Client: How does a minibinder grip a site that is mostly polar, with arginines, histidines and loops rich in serine and threonine? The target is phosphoribosyl-AMP cyclohydrolase.

Target sequence: MKPNFSKGLLPAVVIEEGTKEVLMLAYMNEEAYEKTLKTKRTWFYSRSRRSLWNKGETSGHVQHVQSLYLDCDQDAIVVFVKQVGPACHTGEKTCFHYKII

Starting binder: GLSEDEFDARLRRLMRRLDRAVRKHPGEVPHEAERVGQKIDAVKENPELLPNLVEHVEEMEREARRSPEFRRELRELRRELRRLLREYRRLNR

Predicted complex (target, then binder):
Amino acid sequence: MKPNFSKGLLPAVVIEEGTKEVLMLAYMNEEAYEKTLKTKRTWFYSRSRRSLWNKGETSGHVQHVQSLYLDCDQDAIVVFVKQVGPACHTGEKTCFHYKII
Amino acid sequence: GLSEDEFDARLRRLMRRLDRAVRKHPGEVPHEAERVGQKIDAVKENPELLPNLVEHVEEMEREARRSPEFRRELRELRRELRRLLREYRRLNR
């Protein structure tokens, strides 16, 4: 079973193993997905830079992949990780730290 | 003006130079290697955060007091990053 990249990038929801907190949302192309599986480190694709990036490779705030799931239509990805340090560039644990309701 | 590929190549080069410069001077600005790395990672994810990186380099330049060489290095990097920020804004008009 493989992700369906036929229509472009897929959303990848990153969840902290254990706590089940949603850490962030990013996007993968096929190359990022394959690198993520191979290295067990999260790799994403940046549309604005048109290039791959490895989460935390400079800061050390890396994400170690524990498991990965596809949705029923194979067009969205969920990745469970052990997060080193904060996941958000703001220094917060998660990128979802502004409560609306 | 720069093409998108030329912009990306120069940005990557400048970020590598910055990372190396900070690592060469660990006593000047304690703990800055992690903070700079975090901001570089953010720009790799989203170049809209390039102004935040430039501001941080300016702060480091102002706070670097013990090594004129480090301060000169930061000033050169700041100038080049500001040029690149102008190119980013042109490319995204």
């Amino acid at each position: 079973m493989k992700p369906n990249f036929s229509k472009g990038l897929l959303p990848a929801v990153v969840i902290e193993e254990g706590t089940k907190e949603v850490l962030m949302l990013a996007y993968m192309n096929e190359e990022a997905y394959e690198k993520t599986l191979k290295t067990k480190r999260t790799w994403f694709y940046s549309r604005s830079r048109r290039s791959l990036w490895n989460k935390g490779e400079t800061s050390g705030h890396v994400q170690h992949v524990q498991s990965l799931y596809l949705d029923c239509d194979q067009d969205a990805i969920v990745v469970f990780v052990k997060q080193v340090g904060p996941a958000c560039h703001t220094g917060e644990k998660t990128c979802f730290h502004y409560k609306i309701i | 003006g720069l093409s998108e590929d030329e912009f990306d190549a120069r940005l990557r080069r400048l970020m590598r130079r910055l990372d190396r410069a900070v690592r060469k001077h660990p006593g000047e600005v304690p703990h800055e290697a992690e903070r700079v790395g975090q901001k570089i990672d953010a720009v790799k994810e989203n170049p809209e955060l390039l102004p935040n990186l430039v501001e941080h380099v300016e702060e480091m330049e102002r706070e670097a007091r013990r090594s004129p060489e480090f301060r000169r290095e930061l000033r050169e990097l700041r100038r080049e990053l500001r040029r690149l920020l102008r190119e980013y804004r042109r490319l995204n008009r």

Consultant: Polar groups give up water on binding, so they need suitable partners in return. Here the binder's first helix faces target R49 and R50, its second runs past target T58, S59 and H61, and its third reaches target H89. All the structures and outcomes we discuss are computed, not measured.

Client: Does E45M in the binder leave binding unchanged?

Consultant: No, predicted binding goes down, and the start remains the current lead. Binder E45, on the second helix, rests against target W53, forms a salt bridge with target K55 and hydrogen-bonds through its backbone to target S46. With methionine, the binder has no reliable placement, suggesting that a greasy chain cannot replace the carboxylate.

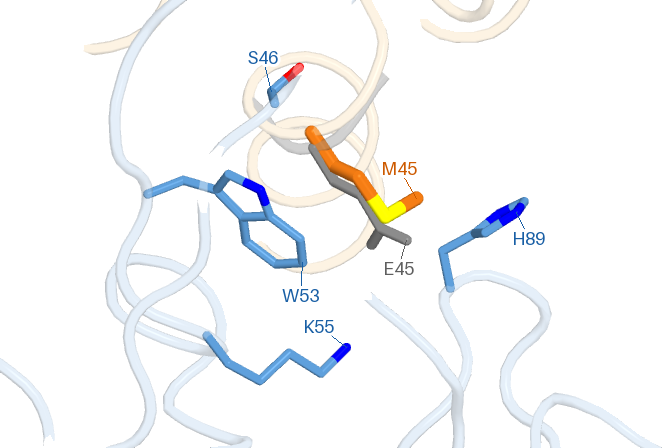
E45M beside target S46, W53, K55 and H89, with the old side chain gray, the new one orange and target residues blue. Throughout, dashed lines are the polar contacts of just the one model drawn; only those that persist from model to model count as bonds in the text.

Client: Is R12Q predicted to strengthen or weaken binding?

Consultant: Predicted to strengthen it greatly, making this variant the current lead. Binder R12, on the first helix, hydrogen-bonds to target S51 but sits near the positive target R49. Neutral glutamine only grazes that arginine. Relief from repulsion probably outweighs losing both the hydrogen bond and binder E45's salt bridge.

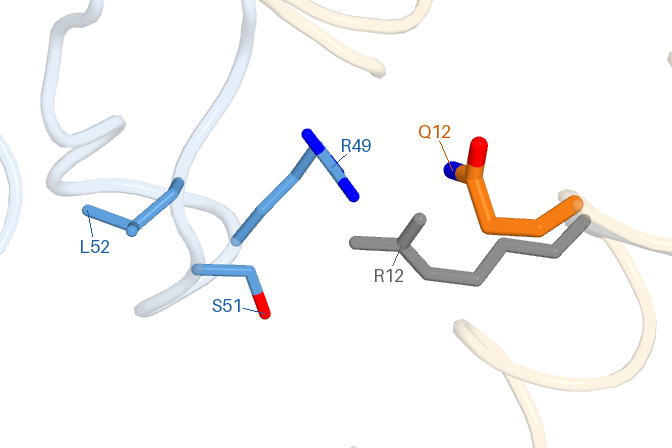
R12Q beside target R49, S51 and L52.

Client: What would you expect from E45R?

Consultant: Expect much weaker binding. Glutamate still meets target S46 and W53 in the current lead, whereas the arginine variant finds no dependable pose. A positive charge may be unwelcome so near target K55.

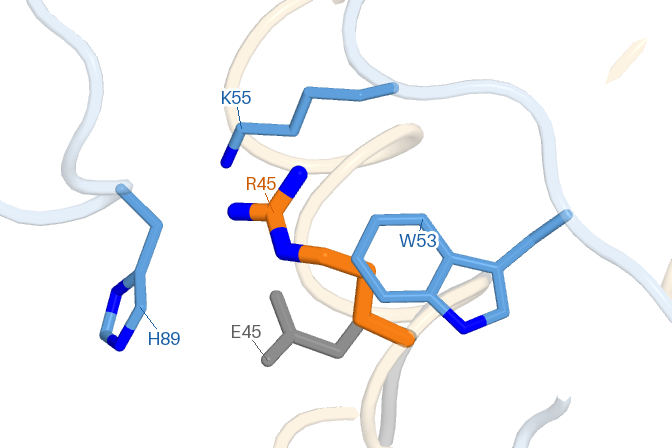
E45R laid onto the earlier pose, with target W53, K55 and H89.

Client: Is I40H a gain or a loss?

Consultant: Seemingly a large loss in predicted binding. Binder I40, on the second helix, lies against target T58, and histidine leaves the docking uncertain. Threonine's methyl group plausibly suits an aliphatic neighbor better than a polar ring.

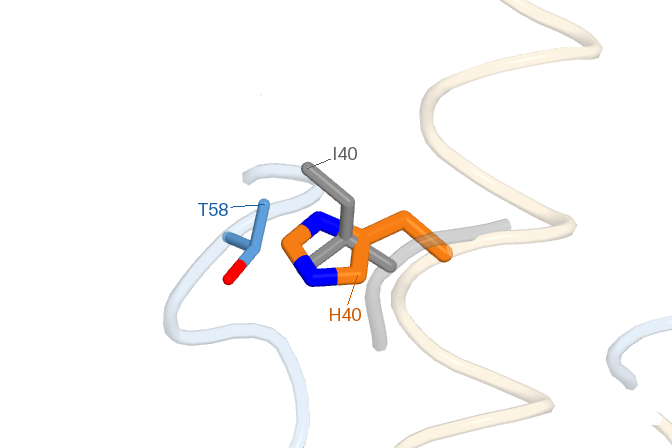
I40H beside target T58.

Client: The Q12D variant and the current lead bind about equally. True or false?

Consultant: True, as modelled, so glutamine stays. Aspartate turns a glancing contact with target R49 into a salt bridge, and binder D8 gains bonds to target R49 and R50. However, binder K44 loses its backbone hydrogen bond to target R49 and its packing against target E57. These changes may cancel.

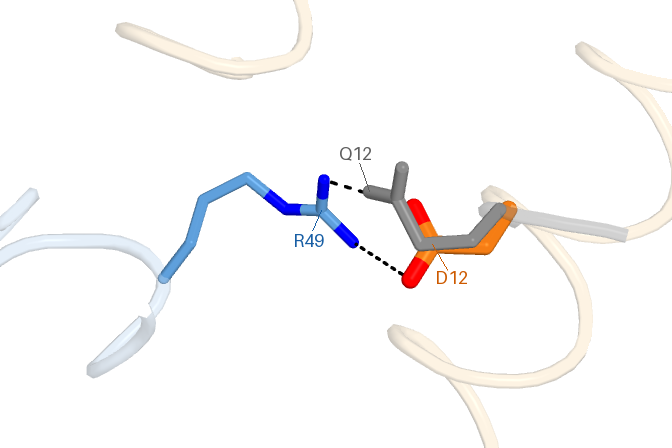
Q12D beside target R49.

Client: Does G37D leave binding unchanged?

Consultant: No, computed binding falls sharply. Binder G37, on the second helix, just brushes target T58 and S59, and aspartate yields no trustworthy complex. There is probably too little room for a charged side chain against that loop.

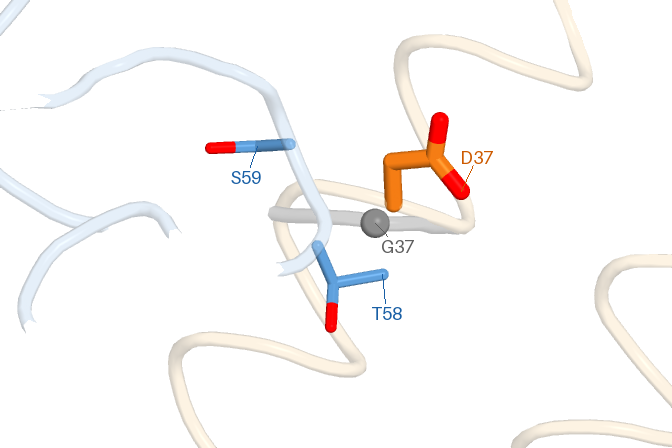
G37D beside target T58 and S59.

Client: Should R23E strengthen or weaken binding?

Consultant: It is predicted to weaken it greatly. Binder R23 reaches from the first helix to hydrogen-bond with the backbone of target T58, while glutamate keeps no consistent target contact. Arginine can donate to a backbone carbonyl and glutamate cannot, which may explain the difference.

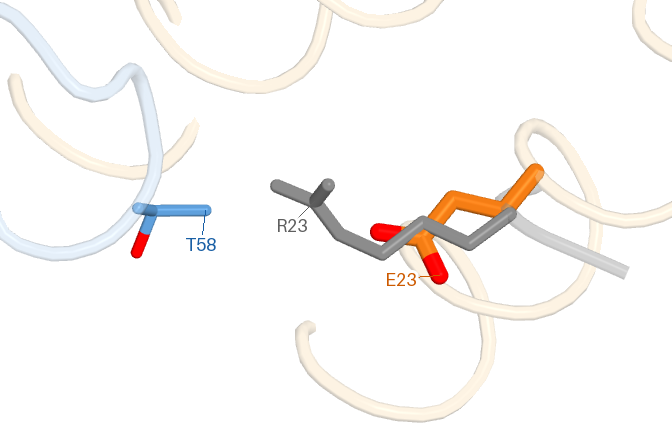
R23E beside target T58.

Client: What would you expect with D8N?

Consultant: Expect weaker binding. On the first helix, binder D8 forms a salt bridge with target R49. Asparagine instead leans on that arginine and hydrogen-bonds to its backbone, while binder K44 loses its packing against target E57. The neutral contacts seem a poor trade for the charge pair.

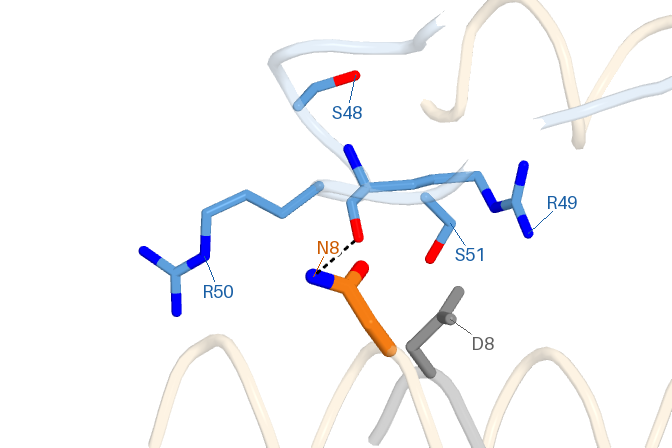
D8N beside target S48, R49, R50 and S51.

Client: In your view, is D41T a gain or a loss?

Consultant: A heavy predicted loss. Binder D41, on the second helix, nestles against target G56 and T58 and hydrogen-bonds to both backbone and side chains of target T58 and S59. The threonine variant has no settled pose, probably because a hydroxyl cannot sustain the carboxylate's network.

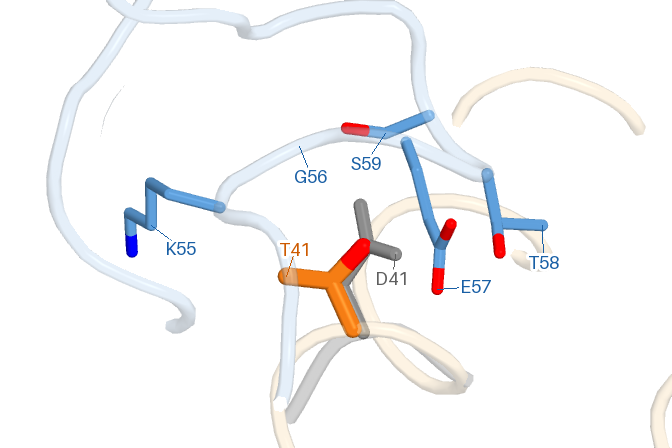
D41T laid onto the earlier pose, with target K55 through S59.

Client: A42I binds about as well as the current lead. True or false?

Consultant: False; it is predicted to bind far worse. Binder A42, on the second helix, sits against target H89, and isoleucine leaves the binder's placement doubtful. Its branched side chain likely needs more space than is available.

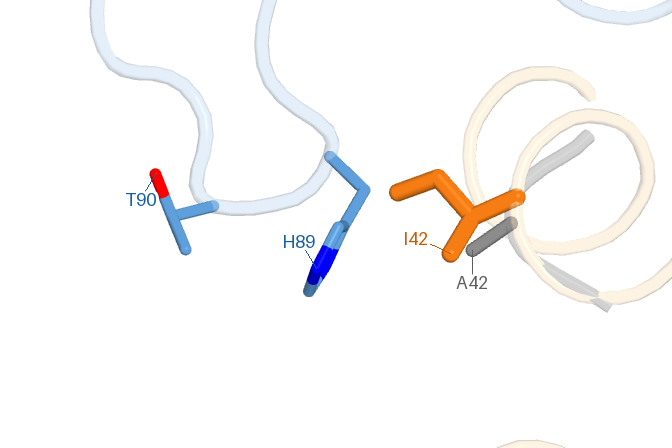
A42I laid onto the earlier pose, with target H89 and T90.

Client: Is binding unchanged by E45F?

Consultant: No, modelled binding drops steeply. Glutamate's contacts with target S46 and W53 give way to an unreliable pose, despite the possibility of aromatic packing. Taken with methionine and arginine, this suggests a preference for an acidic side chain.

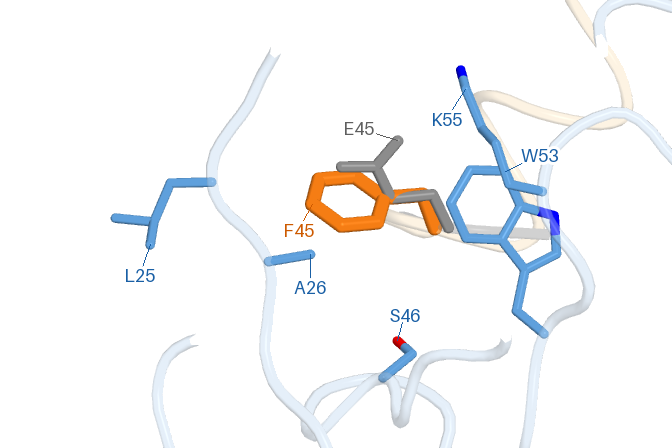
E45F beside target L25, A26, S46, W53 and K55.

Client: Is N46D predicted to strengthen or weaken binding?

Consultant: Predicted to strengthen it, so it joins R12Q in the current lead. In the loop after the binder's second helix, either residue only skims target S48, and binder P47 loses its packing on that serine. The contacts don't explain the gain, though negative charge may suit the nearby target arginines.

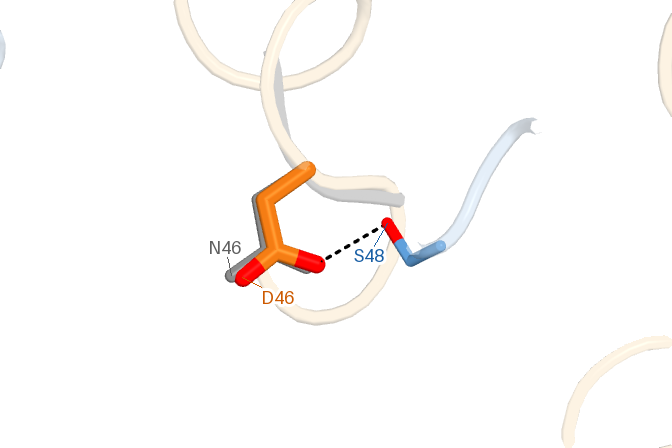
N46D beside target S48.

Client: What should I expect from Q12H?

Consultant: Expect much weaker binding. Histidine replaces a faint touch on target R49 with a hydrogen bond, and binder P47 regains its packing on target S48, so the contacts leave this result unexplained.

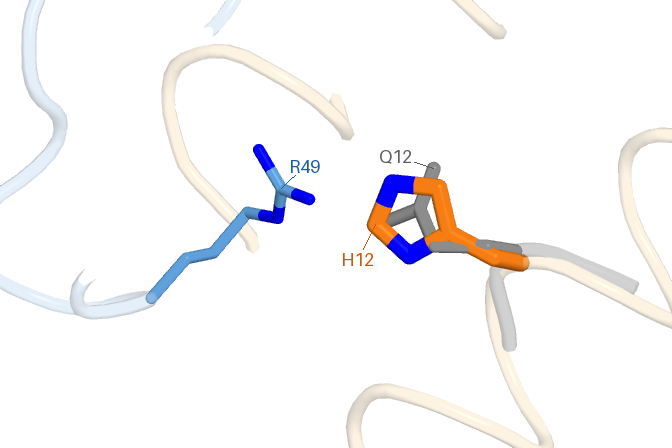
Q12H beside target R49.

Client: Would you call D19R a gain or a loss?

Consultant: A large loss, by the prediction. Binder D19, on the first helix, lies against target T58, and arginine gives no convincing bound arrangement. Its length, its reversed charge or both could be responsible.

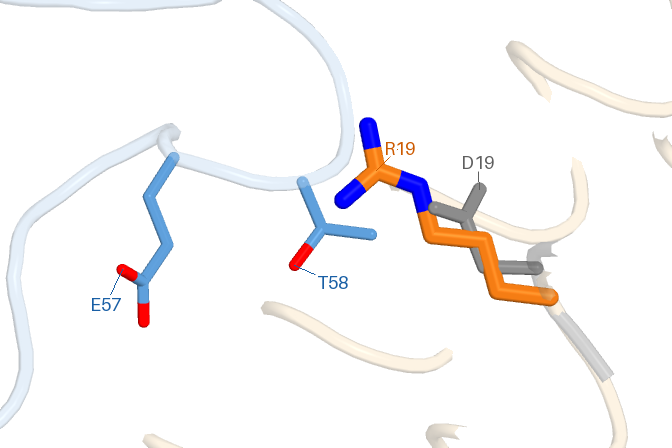
D19R beside target E57 and T58.

Client: D19N and the current lead bind about equally. True or false?

Consultant: False; the variant is computed to bind worse. Asparagine is close to aspartate in size, yet packing against target T58 fades to a light touch. Both edits at this position point to a role for the negative charge.

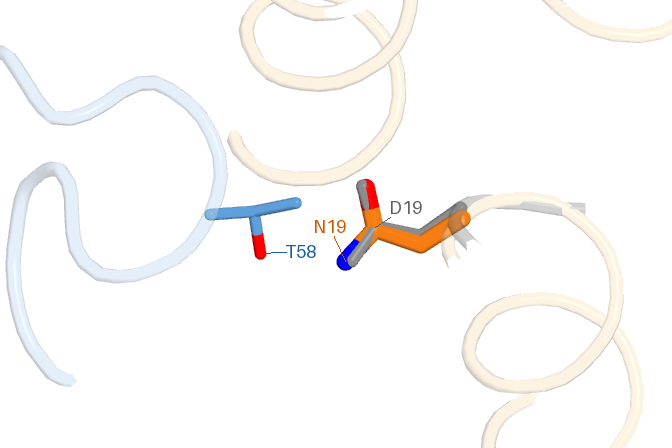
D19N beside target T58.

Client: Does G37S leave binding unchanged?

Consultant: No, predicted binding goes down. Serine presses on target T58 and S59, which glycine hardly reaches, and binder D8 and E45 gain bonds to target S51 and K55, respectively. But binder D19 loses its packing on target T58, and binder E34 loses its hold on target H61. Even a small side chain here may shift the helices.

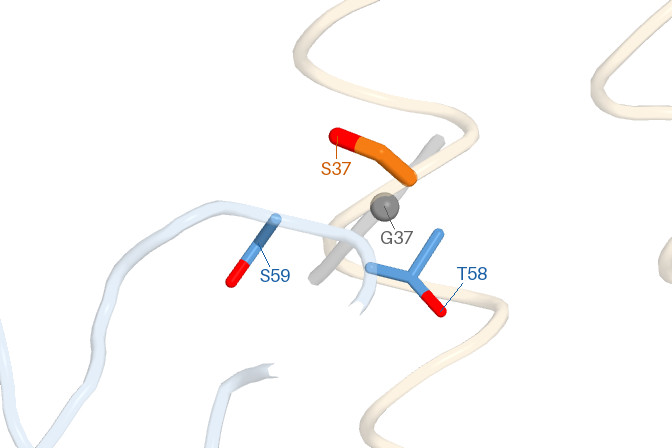
G37S beside target T58 and S59.

Client: Should L49H strengthen or weaken binding?

Consultant: It is predicted to strengthen it, and the edit is carried into the current lead. On the binder's third helix, both leucine and histidine rest against target H89. A polar ring may pair better with that histidine, although the contacts alone show no difference.

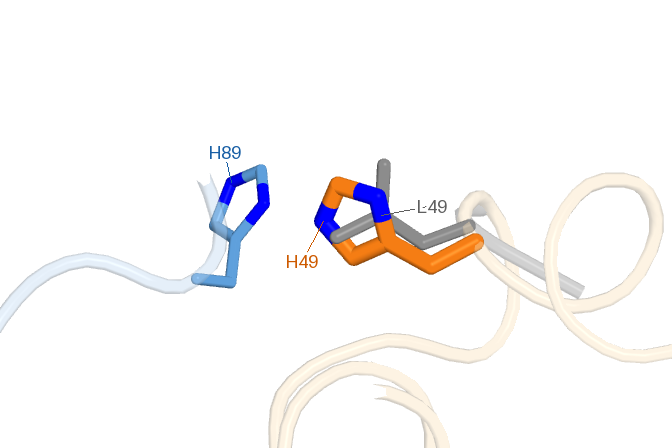
L49H beside target H89.

Client: What would you expect if D41L were applied?

Consultant: Expect far weaker binding. Leucine's side chain cannot make aspartate's hydrogen bonds to target T58 and S59, and no credible pose emerges. As with threonine, the missing carboxylate is the likely cause.

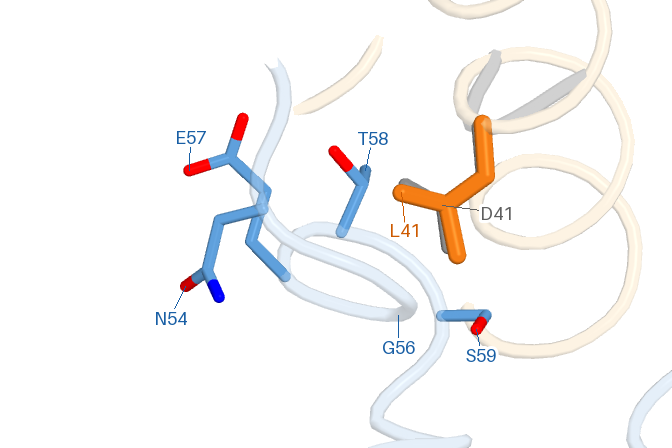
D41L laid onto the earlier pose, with target N54 and G56 through S59.

Client: Which design comes out best overall?

Consultant: The one carrying R12Q, N46D and L49H. Its predicted binding is far better than the start's, and its interface is confidently modelled, with binder D46 now hydrogen-bonding to target S48.

Final binder: GLSEDEFDARLQRLMRRLDRAVRKHPGEVPHEAERVGQKIDAVKEDPEHLPNLVEHVEEMEREARRSPEFRRELRELRRELRRLLREYRRLNR

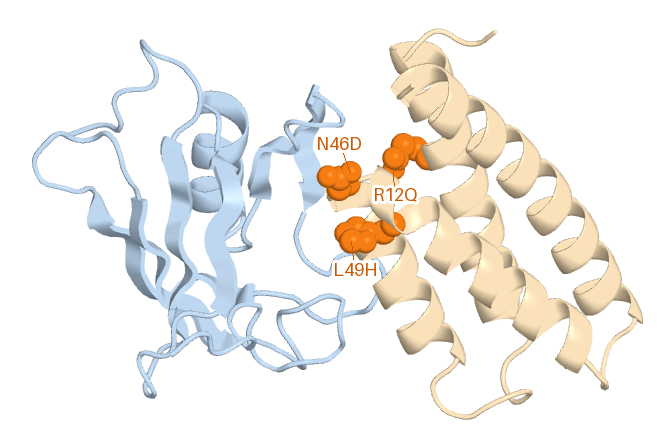
The whole final complex, with the target pale blue, the binder pale orange and side chains that differ from the start as orange spheres.

Client: So what does this target want from a binder?

Consultant: Around target T58 and S59, the predictions favor binder D41 as a hydrogen-bonding anchor, supported by aliphatic I40, acidic D19 and the donor R23, with G37 leaving room. Along target S48 to R50, they favor acids at binder positions 8 and 46, and glutamine or aspartate at 12. Near target W53 they favor binder E45, and against target H89, small A42 and the ring of H49 on the binder. Binder E4, E34, D5, Q38, K44 and P47 also make contacts, but no variant tests them.

The predictions argue against arginine at binder positions 12, 19 and 45, histidine at 12 or 40, added bulk at 37 or 42, and removing the carboxylates at 8, 19, 41 or 45. They appear to reward matched charge and an uncrowded fit more than extra contacts.